The site on 2-amino-4-hydroxy-6-hydroxymethyldihydropteridine pyrophosphokinase from Snodgrassella posed a mixed chemical problem. Formed largely from loops, it placed histidines and hydroxyl groups beside aromatic and aliphatic side chains, so a binder had to cover nonpolar surface while satisfying nearby polar groups.

Target sequence: MNTMTAVIALGANLNNPRQQVEAAMAALNQLTGVRVKAISPLYKTKPVGLTEQPDFVNAVVLVHTTLSALELLRALLKLEEQLGRVRDVPNGPRVIDLDLIDYHHQIFNDTDLVLPHPRAHERAFVMTPLAAIAPYYVIGTHGSASTLAAKLLKAQPDAVTIIADGQD

Starting 88-residue minibinder: SYRLTPKEKKQALAQIQKMLNLVEELRDEVRKKGLSGALKAYFLRQADEIEALLKQARSLAKQRKDIKAIMNEISTKMDATFDYFMEQ

Nothing was measured in a laboratory; all structures and effects on binding were computed. Binder helix 1 initially lay against target H105, I107, Y136 and T141, while helix 3 met H104, H105, P135 and Y136. Each design introduced substitutions into the template, the best binder at that point.

## Design 1: K7→Q

K7→Q produced much weaker predicted binding. Binder K7, in helix 1, had only grazed target N109, and glutamine made no persistent contact. The lost positive charge may have mattered, but so marginal a contact did not explain the size of the effect.

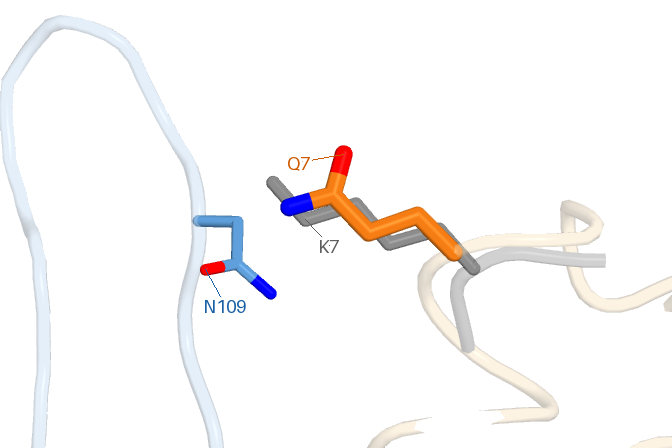
K7→Q beside target N109, with the old side chain in gray, the new one in orange and target residues in blue. Throughout, dashed lines are the polar contacts of just the one model drawn; the text counts only contacts that most of the models share.

## Design 2: E24→Q and T76→D

Predicted affinity for the variant with E24→Q and T76→D fell sharply. Binder E24 had made no stable contact, whereas T76, in helix 3, had hydrogen-bonded to target H104. The variant could not be placed reliably on the target. Disruption at H104 was a plausible cause, although neither substitution was tested alone.

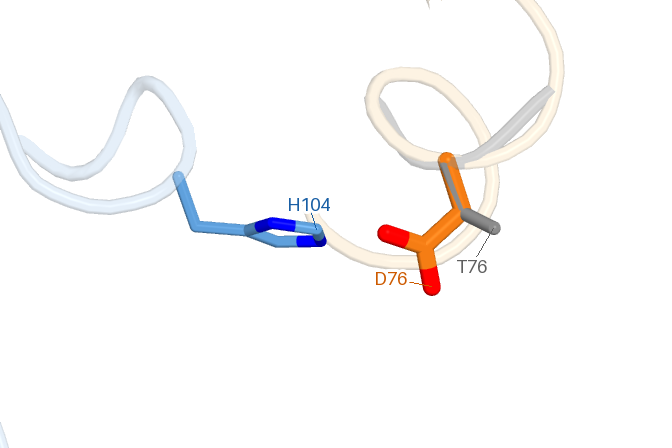
T76→D near target H104, with the variant overlaid on the template's pose.

## Design 3: Q11→E

With Q11→E, the binder's modelled hold on the target loosened greatly. Binder Q11 had rested on target I107 and hydrogen-bonded to N109; with glutamate, no dependable binding mode emerged. The two side chains are similar in shape, which suggested that the added charge or the loss of the amide donor was responsible.

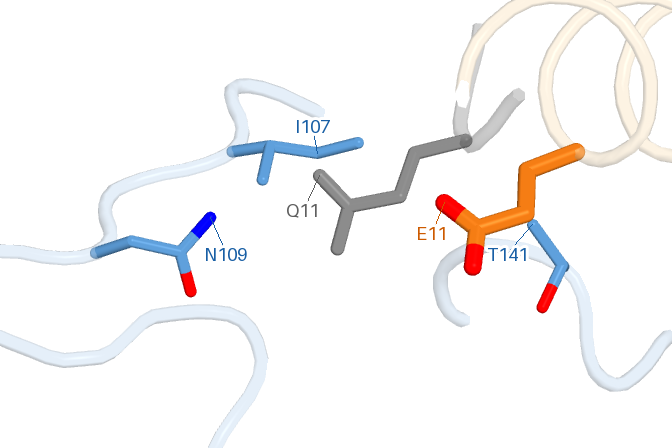
Q11→E with target I107, N109 and T141.

## Design 4: L22→F and T76→S

Under L22→F and T76→S, computed binding was far worse. Binder L22, in helix 1, had lain against target Y136, and T76 had bonded to target H104, but the variant's placement was uncertain. The ring added bulk, while serine kept a hydroxyl and dropped a methyl group; either change could have disturbed the fit.

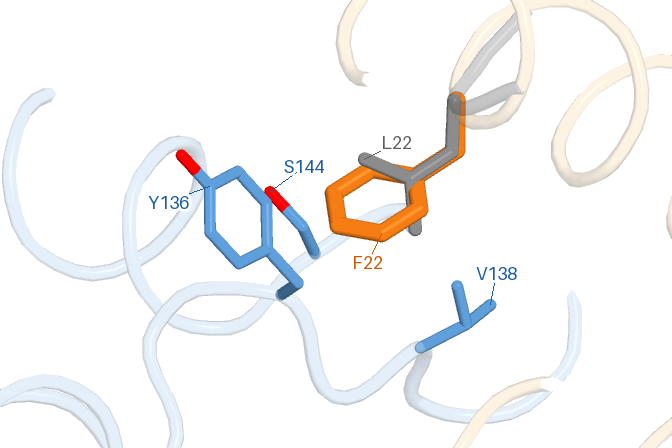
L22→F overlaid on the template's pose, with target Y136, V138 and S144.

## Design 5: E25→A and T76→M

Judged against the template, E25→A with T76→M conferred greatly diminished predicted binding. Binder E25 had brushed target Y136, and methionine lacked the hydroxyl that had linked T76 to target H104. No convincing complex was obtained. Like the earlier changes at position 76, this one had a partner, so the cause remained unresolved.

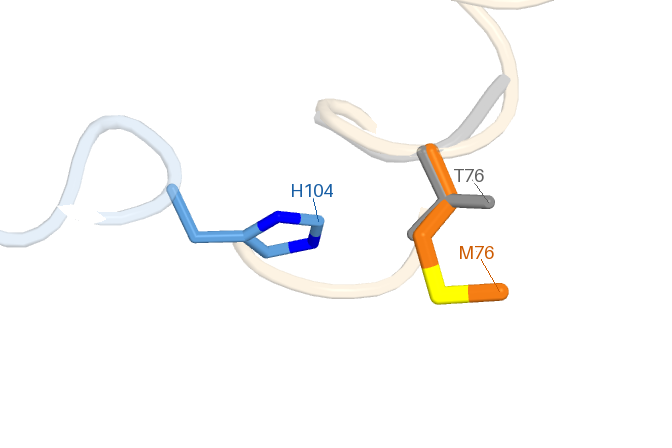
T76→M near target H104, superimposed on the template's pose.

## Design 6: L26→F

Following L26→F, the complex showed improved predicted binding, and this design became the template. Neither side chain at this helix 1 position touched the target consistently. New contacts appeared elsewhere: binder L22 met target V138, binder F85 met target Y136, and binder D79 hydrogen-bonded to target T5. The ring may therefore have acted indirectly, by adjusting how the helices sat together.

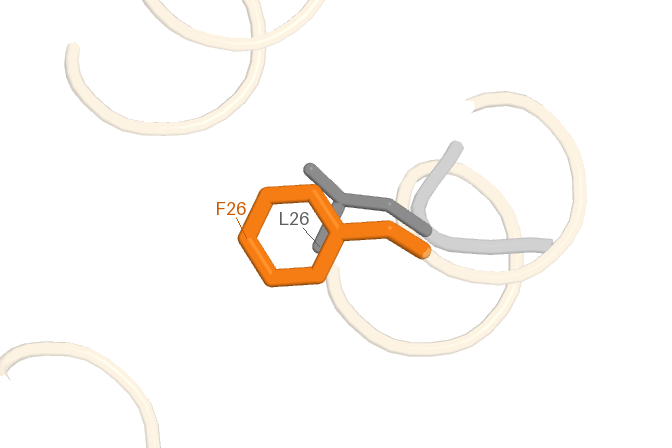
L26→F, with no target residue near enough to be drawn.

## Design 7: E29→A and Y84→F

E29→A with Y84→F produced much weaker modelled binding. Alanine lost the glancing contact between binder E29 and target Y136. Binder Y84 had made no lasting contact, but F84 lay against target M25, A26, N29 and V36 in a different binding orientation. These contacts probably reflected a poorer alternative arrangement, which could not be assigned to either substitution.

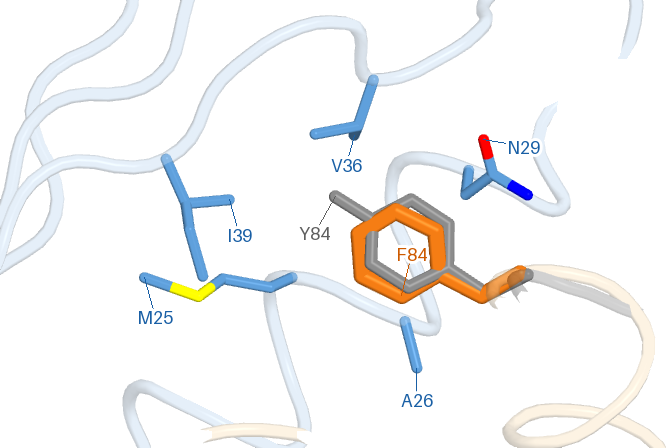
Y84→F with target M25, A26, N29, V36 and I39, the old binder overlaid on the new pose.

## Design 8: A14→G and M19→S

Predicted affinity for the variant with A14→G and M19→S dropped steeply. Binder A14 had touched target T141, and M19 had spanned target H105 and V138; the variant had no well-defined position on the target. Both substitutions removed nonpolar surface from helix 1, and glycine also tends to destabilize helices, so either may have contributed.

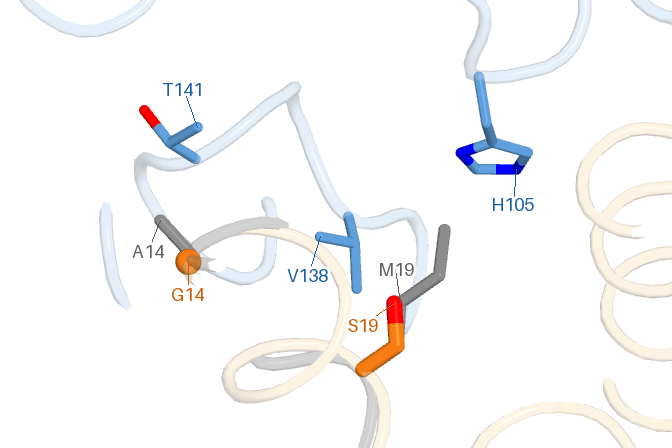
A14→G and M19→S overlaid on the template's pose, with target H105, V138 and T141.

## Design 9: K18→F

With K18→F, the binder's predicted hold loosened considerably. Lysine had lain along target T141 and H142, whereas phenylalanine contacted V138, T141 and G143. Binder A14, Q15 and M19 lost their packing against target T141, G140 and H105, respectively. The rigid ring appeared to fit only at the expense of its helix 1 neighbours.

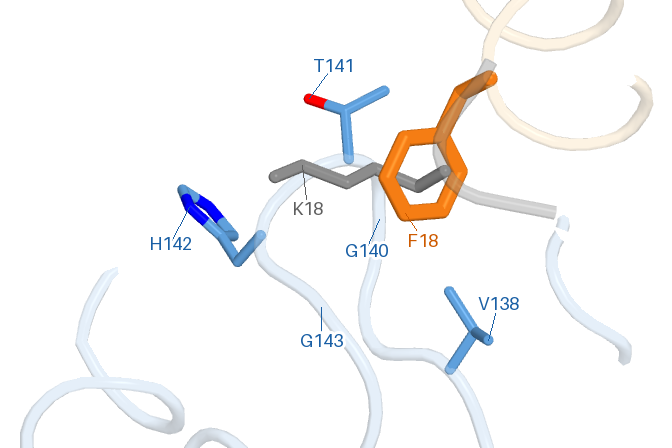
K18→F beside target V138 and G140 to G143.

## Design 10: L22→W

Under L22→W, predicted binding was much worse. Leucine had fitted against target Y136 and V138, but the tryptophan variant could not be positioned with confidence. As with the phenylalanine in design 4, the result was consistent with too little room for an aromatic ring.

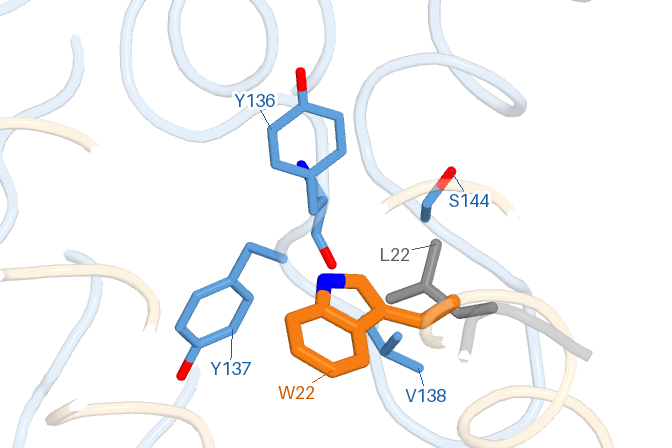
L22→W with target Y136, Y137, V138 and S144.

## Design 11: K18→A and D83→E

Relative to the template, K18→A with D83→E conferred improved predicted binding, and both were carried forward. Alanine kept the contact with target T141 but gave up H142. In helix 3, the longer glutamate just reached target H64, where aspartate had made no regular contact. Binder F26 and E29 now rested on target Y136, and binder D79 on target T5. This comparison alone could not apportion the gain.

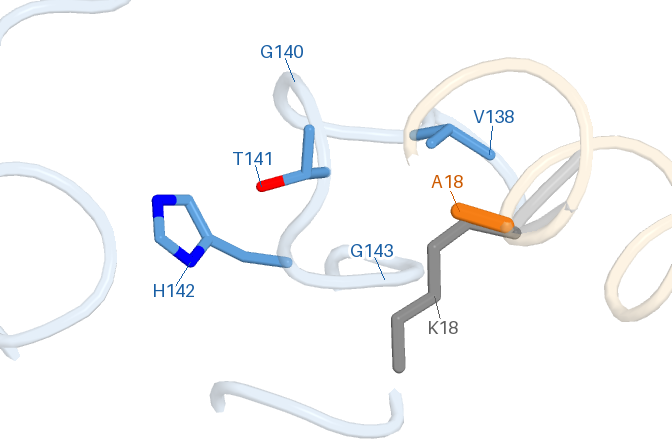
K18→A beside target V138 and G140 to G143.

## Design 12: F26→M

Following F26→M, the complex showed severely impaired computed binding. Binder F26 had packed against target Y136, and methionine did not sustain that contact. A flexible chain was apparently a poor replacement for a flat ring next to the tyrosine.

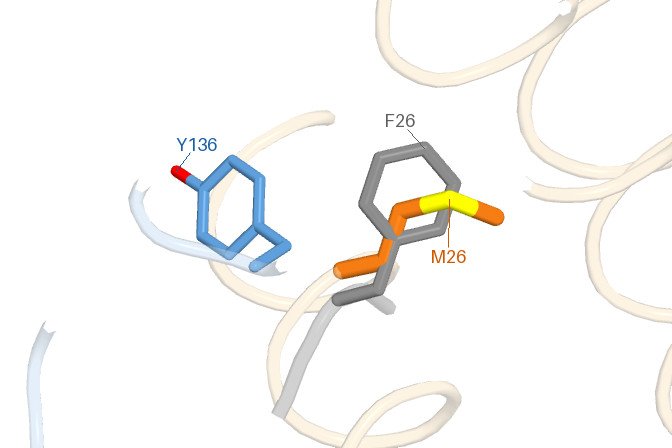
F26→M near target Y136.

## Design 13: Q15→Y and F82→Y

Q15→Y with F82→Y produced far weaker predicted binding. Binder Q15 had hydrogen-bonded to the backbone of target H105 and touched I107. Y15 also bonded to H105 and spread across target H105, I107, V138 and G140, while position 82 stayed on target Y136. However, binder M19 lost target V138 and binder F26 lost Y136. Broader local contact seemingly did not offset these losses, though the substitutions were not separated.

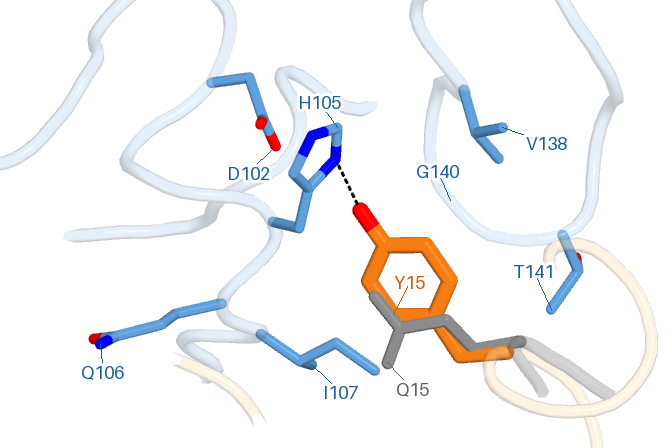
Q15→Y among target residues including H105, I107, V138 and G140.

## Design 14: M19→V

Predicted affinity for the M19→V variant fell substantially. Methionine had reached both target H105 and V138, whereas valine only skimmed V138. Binder M78 gained contact with H105, but binder F26 parted from target Y136. The short, branched side chain probably could not bridge the two target loops.

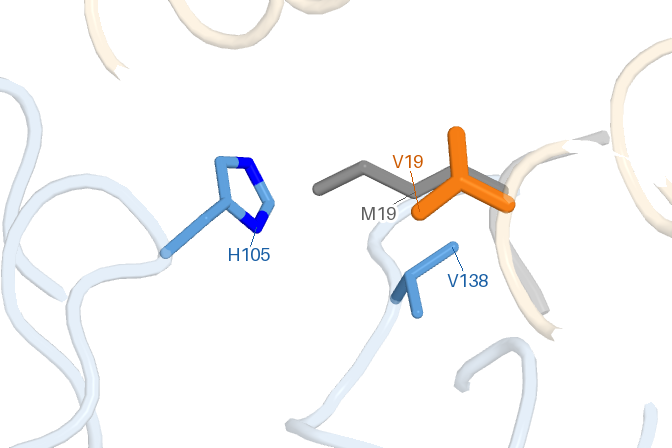
M19→V with target H105 and V138.

## Design 15: A18→K

With A18→K, the binder's modelled hold loosened. Lysine kept target T141 and regained H142, but binder F26 lost target Y136. Because binder E83 was retained, this reversion isolated a predicted benefit of alanine over lysine. Together with design 9, it suggested that a small residue here let helix 1 seat better.

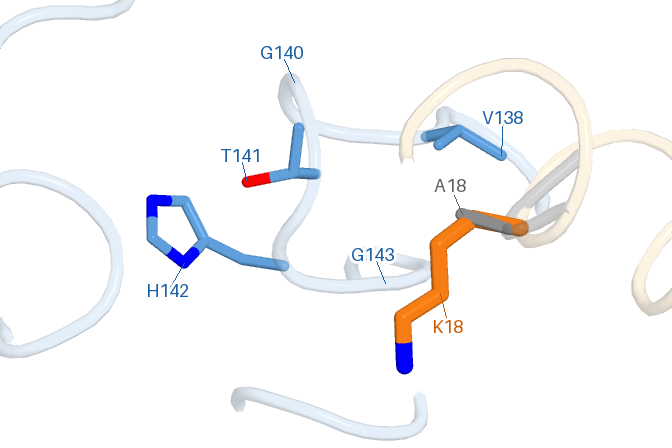
A18→K beside target V138 and G140 to G143.

## Design 16: F26→P

Under F26→P, computed binding was far worse. The contact with target Y136 disappeared and the binder shifted. Binder E25 gained a hydrogen bond to target T147 and binder M78 met target H105, but binder Q11 lost target I107 and N109, and binder A14 lost target T141. Proline lacks a backbone hydrogen-bond donor and may have distorted helix 1, besides removing the aromatic ring.

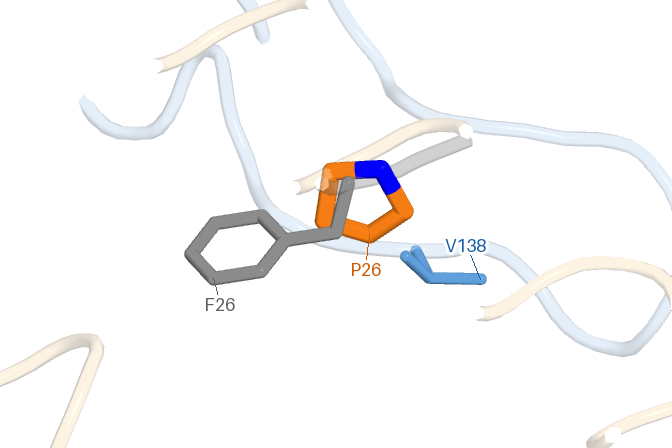
F26→P near target V138, with the old binder overlaid on the new pose.

## Design 17: M19→R

Compared with the template, M19→R conferred greatly diminished predicted binding. Arginine stayed against target H105 and hydrogen-bonded to its backbone, but lacked methionine's contact with V138. The bond from binder Q11 to target N109 was also lost. Along with the serine and valine variants, this pointed to a need for both length and nonpolar character.

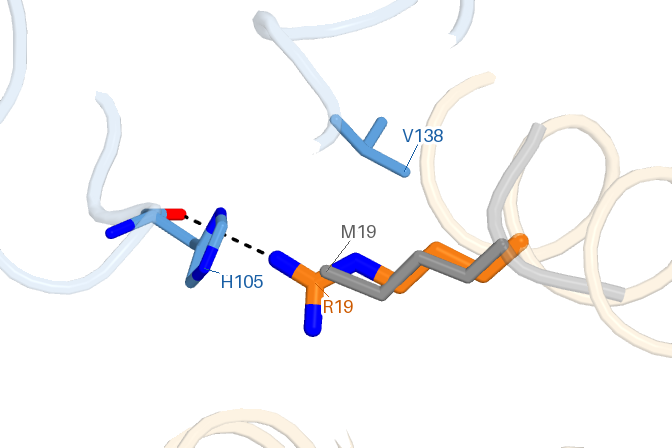
M19→R with target H105 and V138.

## Design 18: L22→A

Following L22→A, the complex showed improved predicted binding, and the substitution was kept. Leucine had pressed against target Y136 and V138, whereas alanine only lightly touched these and S144. New hydrogen bonds joined binder E25 to target T147 and binder E83 to target T5. Those from binder Q11 and T76 to target N109 and H104 were lost, as was packing between binder A18 and target T141. Given the results with larger residues, reduced bulk may have let the binder settle more favourably.

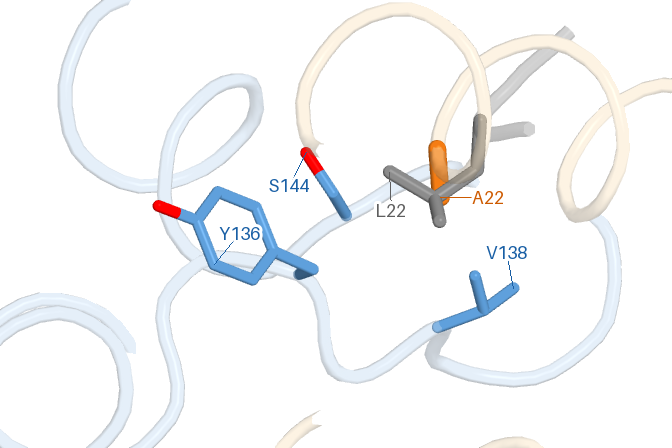
L22→A with target Y136, V138 and S144.

## Preferences of the site

Design 18, carrying K18→A, L22→A, L26→F and D83→E, ranked best overall, with far better predicted binding than the start and a confidently modelled interface.

Final sequence: SYRLTPKEKKQALAQIQAMLNAVEEFRDEVRKKGLSGALKAYFLRQADEIEALLKQARSLAKQRKDIKAIMNEISTKMDATFEYFMEQ

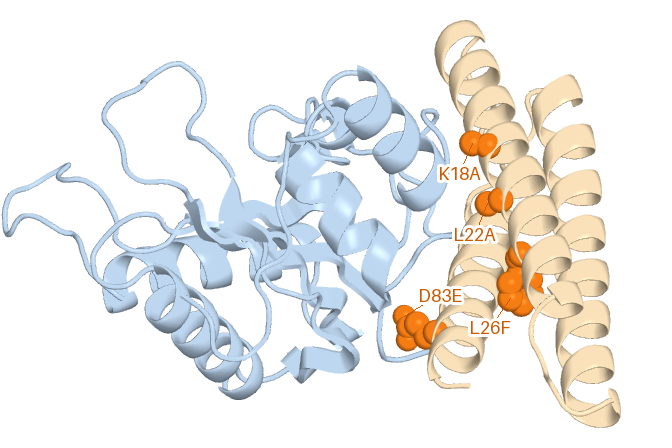
The final complex, with the target in pale blue, the binder in pale orange and side chains differing from the start as orange spheres.

Two target regions carried much of this interface. Target Y136 was surrounded by binder E25, F26, E29, F82 and F85, with binder M86 on nearby I133 and P135. Target H104 and H105 hydrogen-bonded with binder Q15, N72, S75 and D79. Beyond these, binder E25 bonded to target S144, S146 and T147, and binder E83 to target T5 and H64, although neither glutamate's contribution was isolated.

In the binder, the predictions favoured an aromatic ring at position 26, a long nonpolar side chain at 19, a neutral amide over an acid at 11, lysine over glutamine at 7, and alanine at 18 and 22. They disfavoured bulky rings at 18 and 22, short or charged residues at 19, and methionine or proline at 26. Support for keeping A14, Q15 and T76 was less direct, resting on paired substitutions. Overall, they favoured small side chains where helix 1 crossed the target loop, combined with aromatic packing around Y136 and polar partners for the histidines.